# Shaping a minibinder for a DUF6630 protein

The target is a DUF6630 domain-containing protein, possibly just one domain of it. The binder is a 68-residue minibinder.

Target sequence: MQWVMTDAFRQDLKQLVALLTNRPDLQWMNEMIDHYQWNDAEHDEFEPAYPVSDEELIAFRQVEIIGDLLQPEFMLQIDWNEGVDQLEAGIEDLLLSNFGVNRASFPNMRHYDNRTTIADERVLGDFNRELKKQGFNLANIISGDDNVWIIVYPTTAHSQVEQLMSQLGAELA

Starting binder sequence: MKKRLRFKLKVIDIDEETGEIKIFFVDNNEEVTVLDEPIKIPGTNLYTARIKYKGKEYIAIFRDPRYL

Co-folded model of the target and the binder:
Amino acid sequence: MQWVMTDAFRQDLKQLVALLTNRPDLQWMNEMIDHYQWNDAEHDEFEPAYPVSDEELIAFRQVEIIGDLLQPEFMLQIDWNEGVDQLEAGIEDLLLSNFGVNRASFPNMRHYDNRTTIADERVLGDFNRELKKQGFNLANIISGDDNVWIIVYPTTAHSQVEQLMSQLGAELA
Amino acid sequence: MKKRLRFKLKVIDIDEETGEIKIFFVDNNEEVTVLDEPIKIPGTNLYTARIKYKGKEYIAIFRDPRYL
């Protein structure tokens, strides 16, 4: 049996978290990563329903572990059908709590009608462009469900974030 | 105090013998009992509280204490 939660995977997660925040006190999070154990009972929906390859099962578990550990502290999880105002509020919380940004600039809401959701292809791009002016990137972690998983991080860390995501078996969009 | 959740709630279960940590999310519209007043996690806009769900105690982590 191959464990998904290897020492290398735990180390990569710790390095990722260190790029998603500038807070110096990450011992509590590093301890959660070190002691995290996969719980089949709470993630069992995948195994009984259909056959999957070992590679697909590993990738699914890697993504689920990321979701368990990163949200809500370092990652916003939001429904595809949520309004742009909810996306703005969530990103504002990530920037404030992790990077101390109090007055982030966002796209002008007048560019969107009241029914525009984050499913609109231009929305995340618009947010990313505004965040880049402030030294931050926005990225979407592919979750495989109806939710958009969003992280923010300094633009200077982008290559490191991409490399770590690849090592963790996750895909950025 | 019993609360009906308006959002998915991250909960942590720590095995006292092994120190192993299991994480899951209690779905919105489910009921939990809040066992103590939420405490802000220093340096964040996040809160923690002990909760009871289906007869077991967990540590919850969440962004908005007004809904818990």

The site spans helical target residues, including Met32, His35, Asp68 and Asp93, and loops carrying Gln37 and Gln71 to Glu73. All structures and substitution effects here are inferred by computation, not measured. Each trial modifies the incumbent, the best design so far, and is compared with it.

## 1. F25S+L46M

With F25S+L46M, predicted affinity falls. In the incumbent, Phe25 on the binder's third strand rests against target Gln71, and loop residue Leu46 against target Glu73. The variant cannot be placed reliably. Serine gives up a broad aromatic surface and methionine adds flexibility, so either could be responsible.

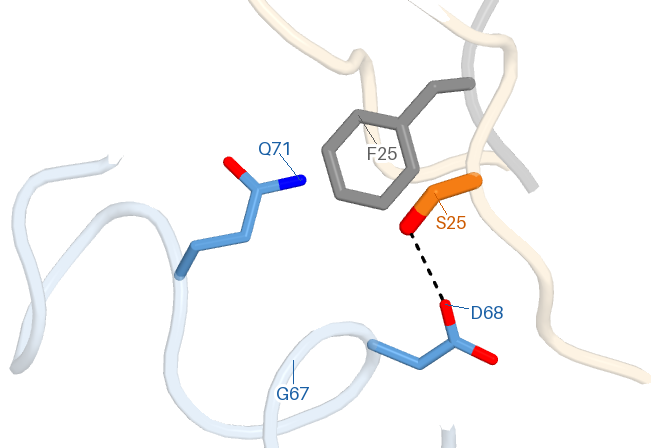
F25S near target Gly67, Asp68 and Gln71, with the old side chain gray, the new one orange and target residues blue. These views use one predicted model apiece and draw its polar contacts as dashes; the text follows the consensus of the predictions, so the two can differ.

## 2. L46Q

L46Q is expected to reduce affinity. Glutamine could in principle hydrogen-bond to target Glu73, but no dependable binding pose emerges. Leucine's compact, nonpolar side chain may fit better against that glutamate's carbon stem.

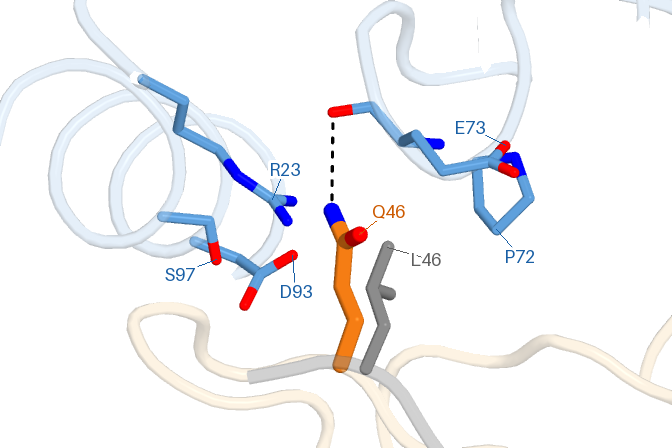
L46Q with target Arg23, Pro72, Glu73, Asp93 and Ser97.

## 3. I21V+F24H

I21V+F24H leaves predicted affinity about level. Both positions lie on the third strand. Val21 keeps isoleucine's packing on target Met32 and His35, along with its backbone hydrogen bonds to His35 and Gln37. His24 still touches target Glu42 and adds a hydrogen bond to it. The pair brings no net benefit and is not kept.

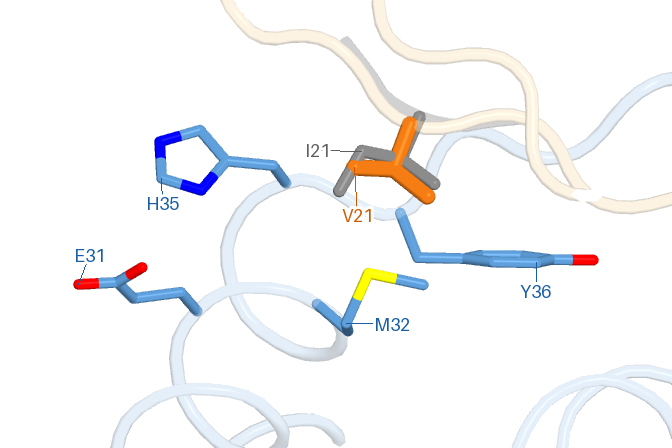
I21V with target Glu31, Met32, His35 and Tyr36.

## 4. I61N

The I61N variant is predicted to bind worse. Ile61, on the binder's sixth strand, packs against target Pro72, whereas the variant's pose is uncertain. In this setting, a polar amide is probably a poor replacement for hydrocarbon beside the proline ring.

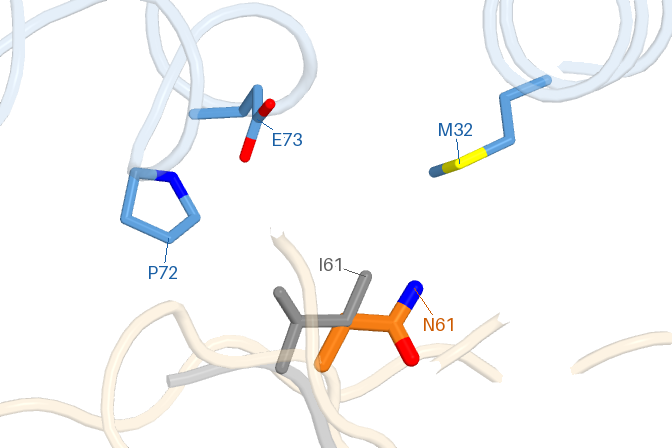
I61N with target Met32, Pro72 and Glu73.

## 5. I12F+T44P

Predicted affinity falls sharply with I12F+T44P. Ile12 on the second strand normally meets target Met32, and loop residue Thr44 meets target Arg23. No convincing complex is modelled. Phenylalanine might crowd the interface, or proline might distort the loop, but the two effects cannot be separated.

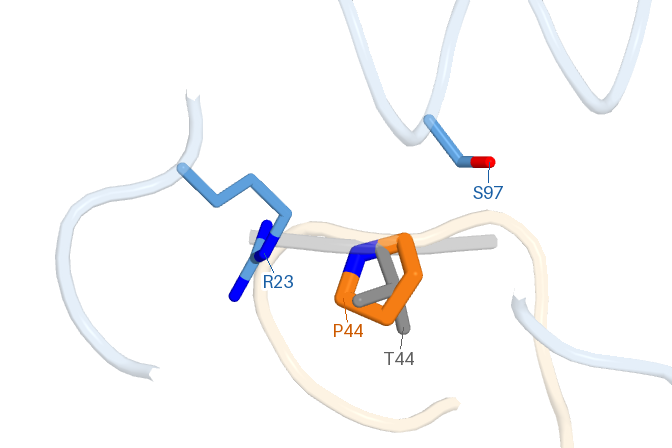
T44P with target Arg23 and Ser97.

## 6. I21L

I21L is expected to reduce affinity. Leucine matches isoleucine in size and hydrophobicity, yet the arrangement against target Met32 and His35 is no longer predicted with confidence. Shape probably matters: isoleucine and valine branch at the beta carbon, which favors an extended strand, while leucine branches farther out.

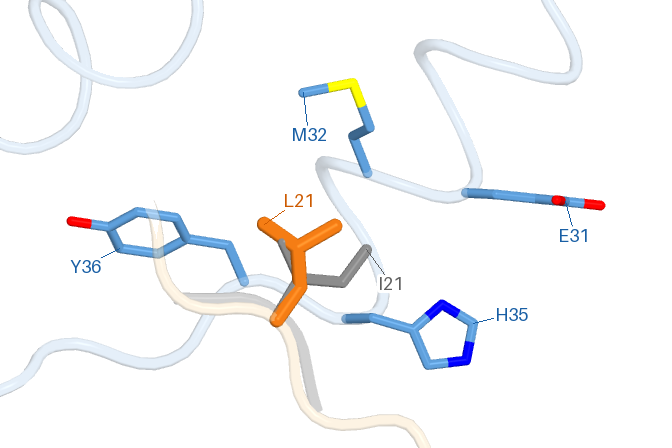
I21L with target Glu31, Met32, His35 and Tyr36.

## 7. I21P

I21P is predicted to bind far worse. Proline lacks a backbone NH, so it cannot reproduce both of Ile21's hydrogen bonds to target His35 and Gln37. Its ring also constrains the strand, which plausibly contributes to the lack of a credible pose.

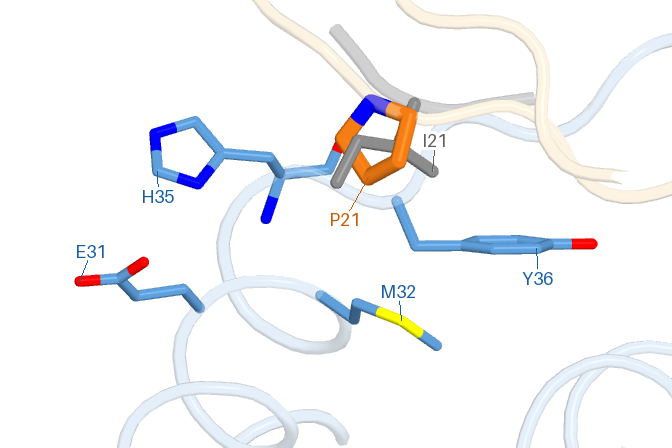
I21P laid onto the incumbent's pose, with target Glu31, Met32, His35 and Tyr36.

## 8. I12A+G19A

For I12A+G19A, predicted affinity is essentially unchanged. Ala12 loses contact with target Met32, while Ala19, on the third strand, packs against target His35, which glycine only grazed. Elsewhere, binder Ile41 and Ile61 reach target Trp28, but packing on target Leu69 and Pro72 is lost. Gains and losses may cancel, and the incumbent stays.

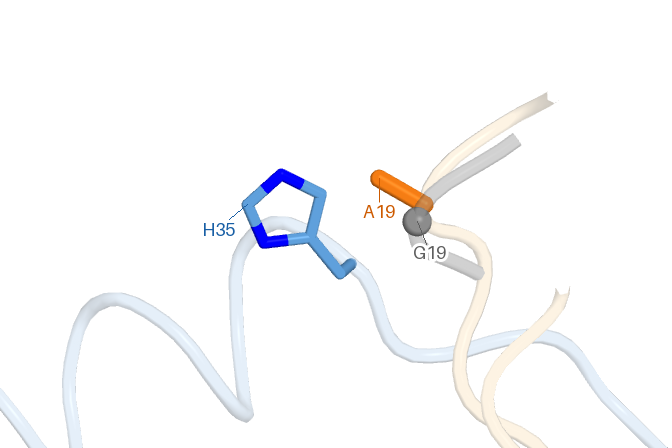
G19A beside target His35.

## 9. R63K

With R63K, predicted affinity rises. The binder's loop arginine forms a salt bridge with target Asp93. Lysine preserves it, packs against Asp93 and Pro72, and hydrogen-bonds to the Pro72 backbone. Its slimmer tip may fit this space better.

The surroundings shift too. Binder Ile41, Thr44 and Ile61 now lean on target Trp28, while binder Lys10 and Ile61 leave target Pro72, and Lys10 loses its salt bridge to target Glu73. R63K is carried forward.

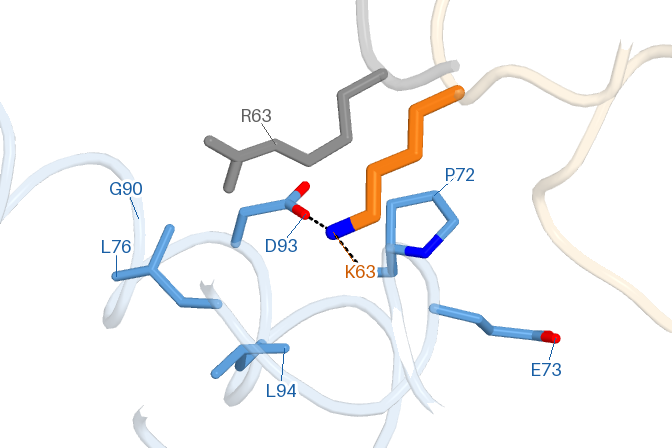
R63K with target Pro72, Glu73, Leu76, Gly90, Asp93 and Leu94.

## 10. I61N

On the new incumbent, I61N is expected to reduce affinity greatly. Ile61 now packs against target Trp28, and its replacement again leaves the pose unresolved. Losing nonpolar contact with the indole ring, with nothing to compensate, is a plausible cause.

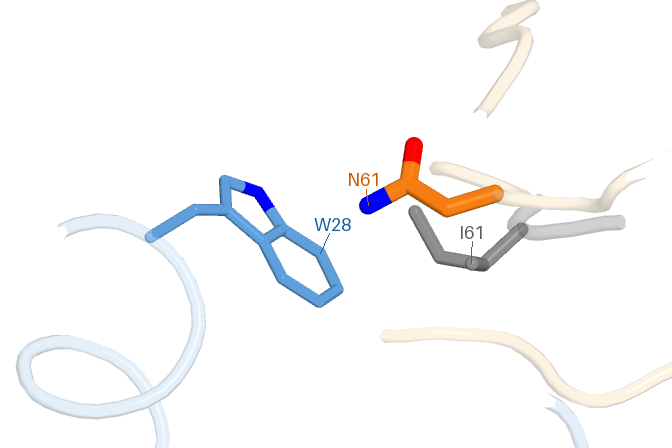
I61N laid onto the incumbent's pose, beside target Trp28.

## 11. I21N+K22R

I21N+K22R is predicted to bind worse. Asn21 retains the backbone hydrogen bonds and the contact with target His35, but loses target Met32. Arg22 touches target Asn39 just as lysine does, while binder Ile23 parts from target Leu69. Reduced hydrophobic packing is the likely cost, although arginine's share is unknown.

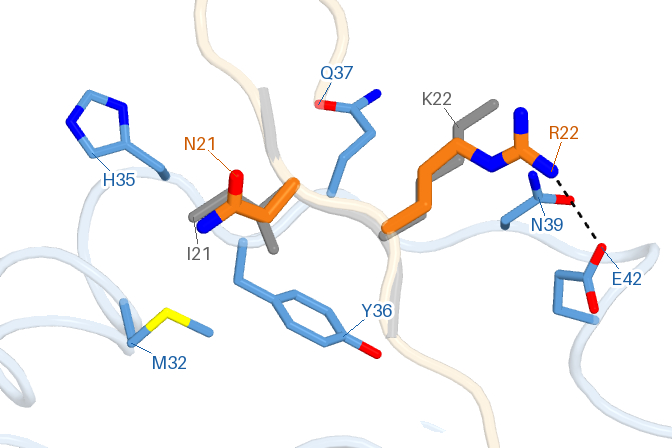
I21N+K22R with target Met32, His35, Tyr36, Gln37, Asn39 and Glu42.

## 12. E20K+I21E

Predicted affinity falls steeply with E20K+I21E, and no reliable pose remains. The first substitution reverses a third-strand charge beside target Gln37. The second puts a carboxylate where isoleucine covers target Met32. Burying that charge would be costly, but neither substitution is tested alone.

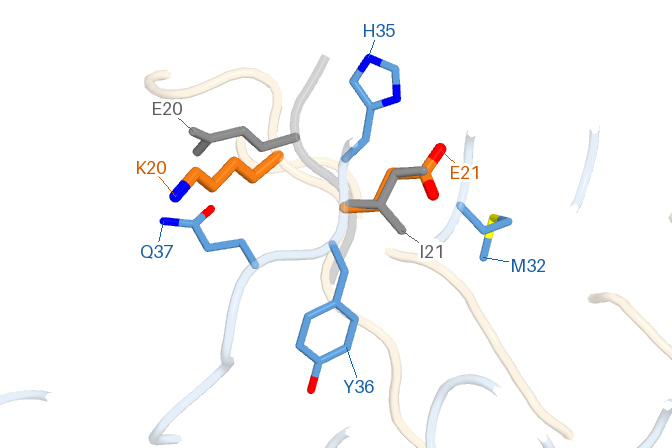
E20K+I21E laid onto the incumbent's pose, with target Met32, His35, Tyr36 and Gln37.

## 13. K10R+F24R

K10R+F24R is expected to reduce affinity severely. Lys10, on the second strand, hydrogen-bonds to the backbone of target Asp68, Leu69 and Gln71, while Phe24 lies against target Glu42. The variant has no well-defined placement. Arginine's broad tip may not fit where lysine's small ammonium group sits, though losing the ring at position 24 could also matter.

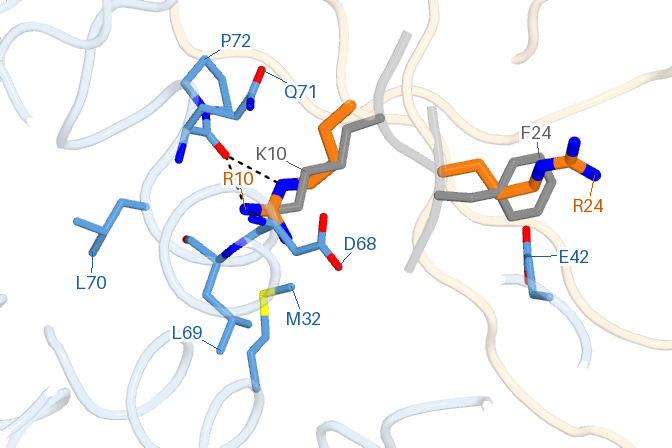
K10R+F24R with target Met32, Glu42, Asp68, Leu69, Leu70, Gln71 and Pro72.

## 14. I21G

The I21G variant is predicted to bind much worse. Glycine can still make backbone hydrogen bonds, but it offers target Met32 and His35 no side chain and makes the strand more flexible. Both effects could underlie the uncertain pose.

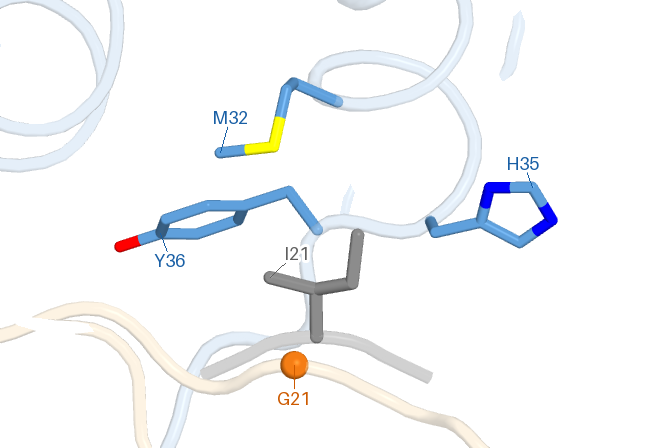
I21G with target Met32, His35 and Tyr36.

## 15. T44S+I61N

T44S+I61N is expected to enhance affinity. Thr44 and Ile61 both pack on target Trp28 in the incumbent. Ser44 instead hydrogen-bonds to target Glu73, and Asn61 only brushes target Trp28 and Met32. The backbone of binder Asn45 also bonds to Glu73, and binder Leu46 reaches target Pro72.

I61N alone is strongly unfavorable on this same incumbent, so T44S makes the difference, perhaps by letting the loop settle against Glu73. Whether serine would help without Asn61 is untested. Both substitutions are kept.

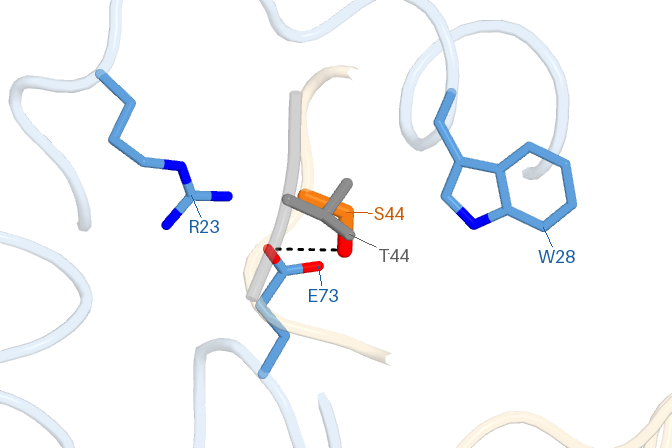
T44S with target Arg23, Trp28 and Glu73.

## 16. I12L+Y67D

Predicted affinity rises with I12L+Y67D. Leu12 retains target Met32 and also reaches target Trp28, probably because its branch lies farther from the backbone. Binder Asn61 gains a hydrogen bond to Trp28 and binder Lys10 regains target Pro72, while binder Ile23 loses target Leu69.

Loop position 67 makes no lasting target contact as either residue. Leucine therefore offers the more visible explanation, but an indirect contribution from aspartate remains possible. Both are kept.

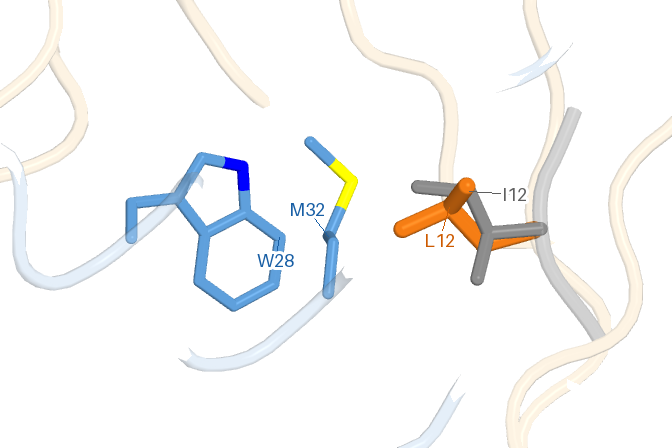
I12L with target Trp28 and Met32.

## The resulting design

The best design carries I12L+T44S+I61N+R63K+Y67D. It has a confidently modelled interface and is predicted to bind far better than the starting binder.

Final binder sequence: MKKRLRFKLKVLDIDEETGEIKIFFVDNNEEVTVLDEPIKIPGSNLYTARIKYKGKEYIANFKDPRDL

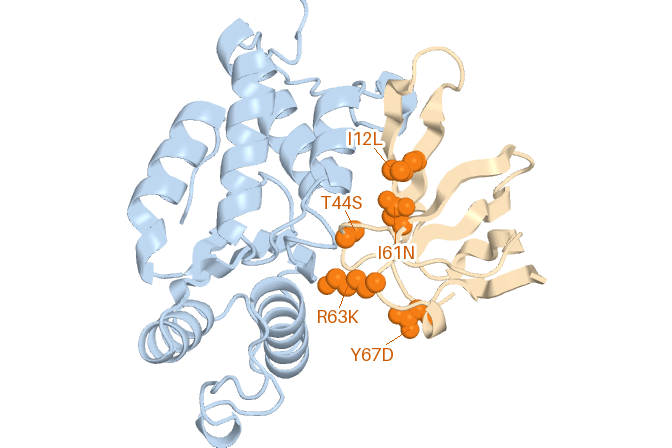
The final complex, with the target pale blue, the binder pale orange and the changed side chains as orange spheres.

## What this target wants

The predictions favor a binder strand paired with the backbone of target His35 and Gln37. At binder position 21 they favor a beta-branched hydrophobic side chain covering target Met32 and His35: isoleucine, or perhaps valine. Leucine, proline and glycine are disfavored there, as are asparagine and glutamate in the pairs tested. On the same strand, binder Ile23, Phe24 and Phe25 extend the packing to target Tyr36, Glu42, Asp68 and Gln71.

Two binder lysines supply polar anchors, with Lys10 reaching the target backbone at Asp68, Leu69 and Gln71, and Lys63 engaging target Pro72 and Asp93. Lysine is favored over arginine at 63, and more tentatively at 10.

Around target Trp28 and Glu73, the favored binder combination is an aliphatic Leu12, a small hydrogen-bonding Ser44, a nonpolar Leu46 and Asn61. The predictions argue against glutamine at 46, and against asparagine at 61 while position 44 remains threonine, so these two linked positions are best designed together.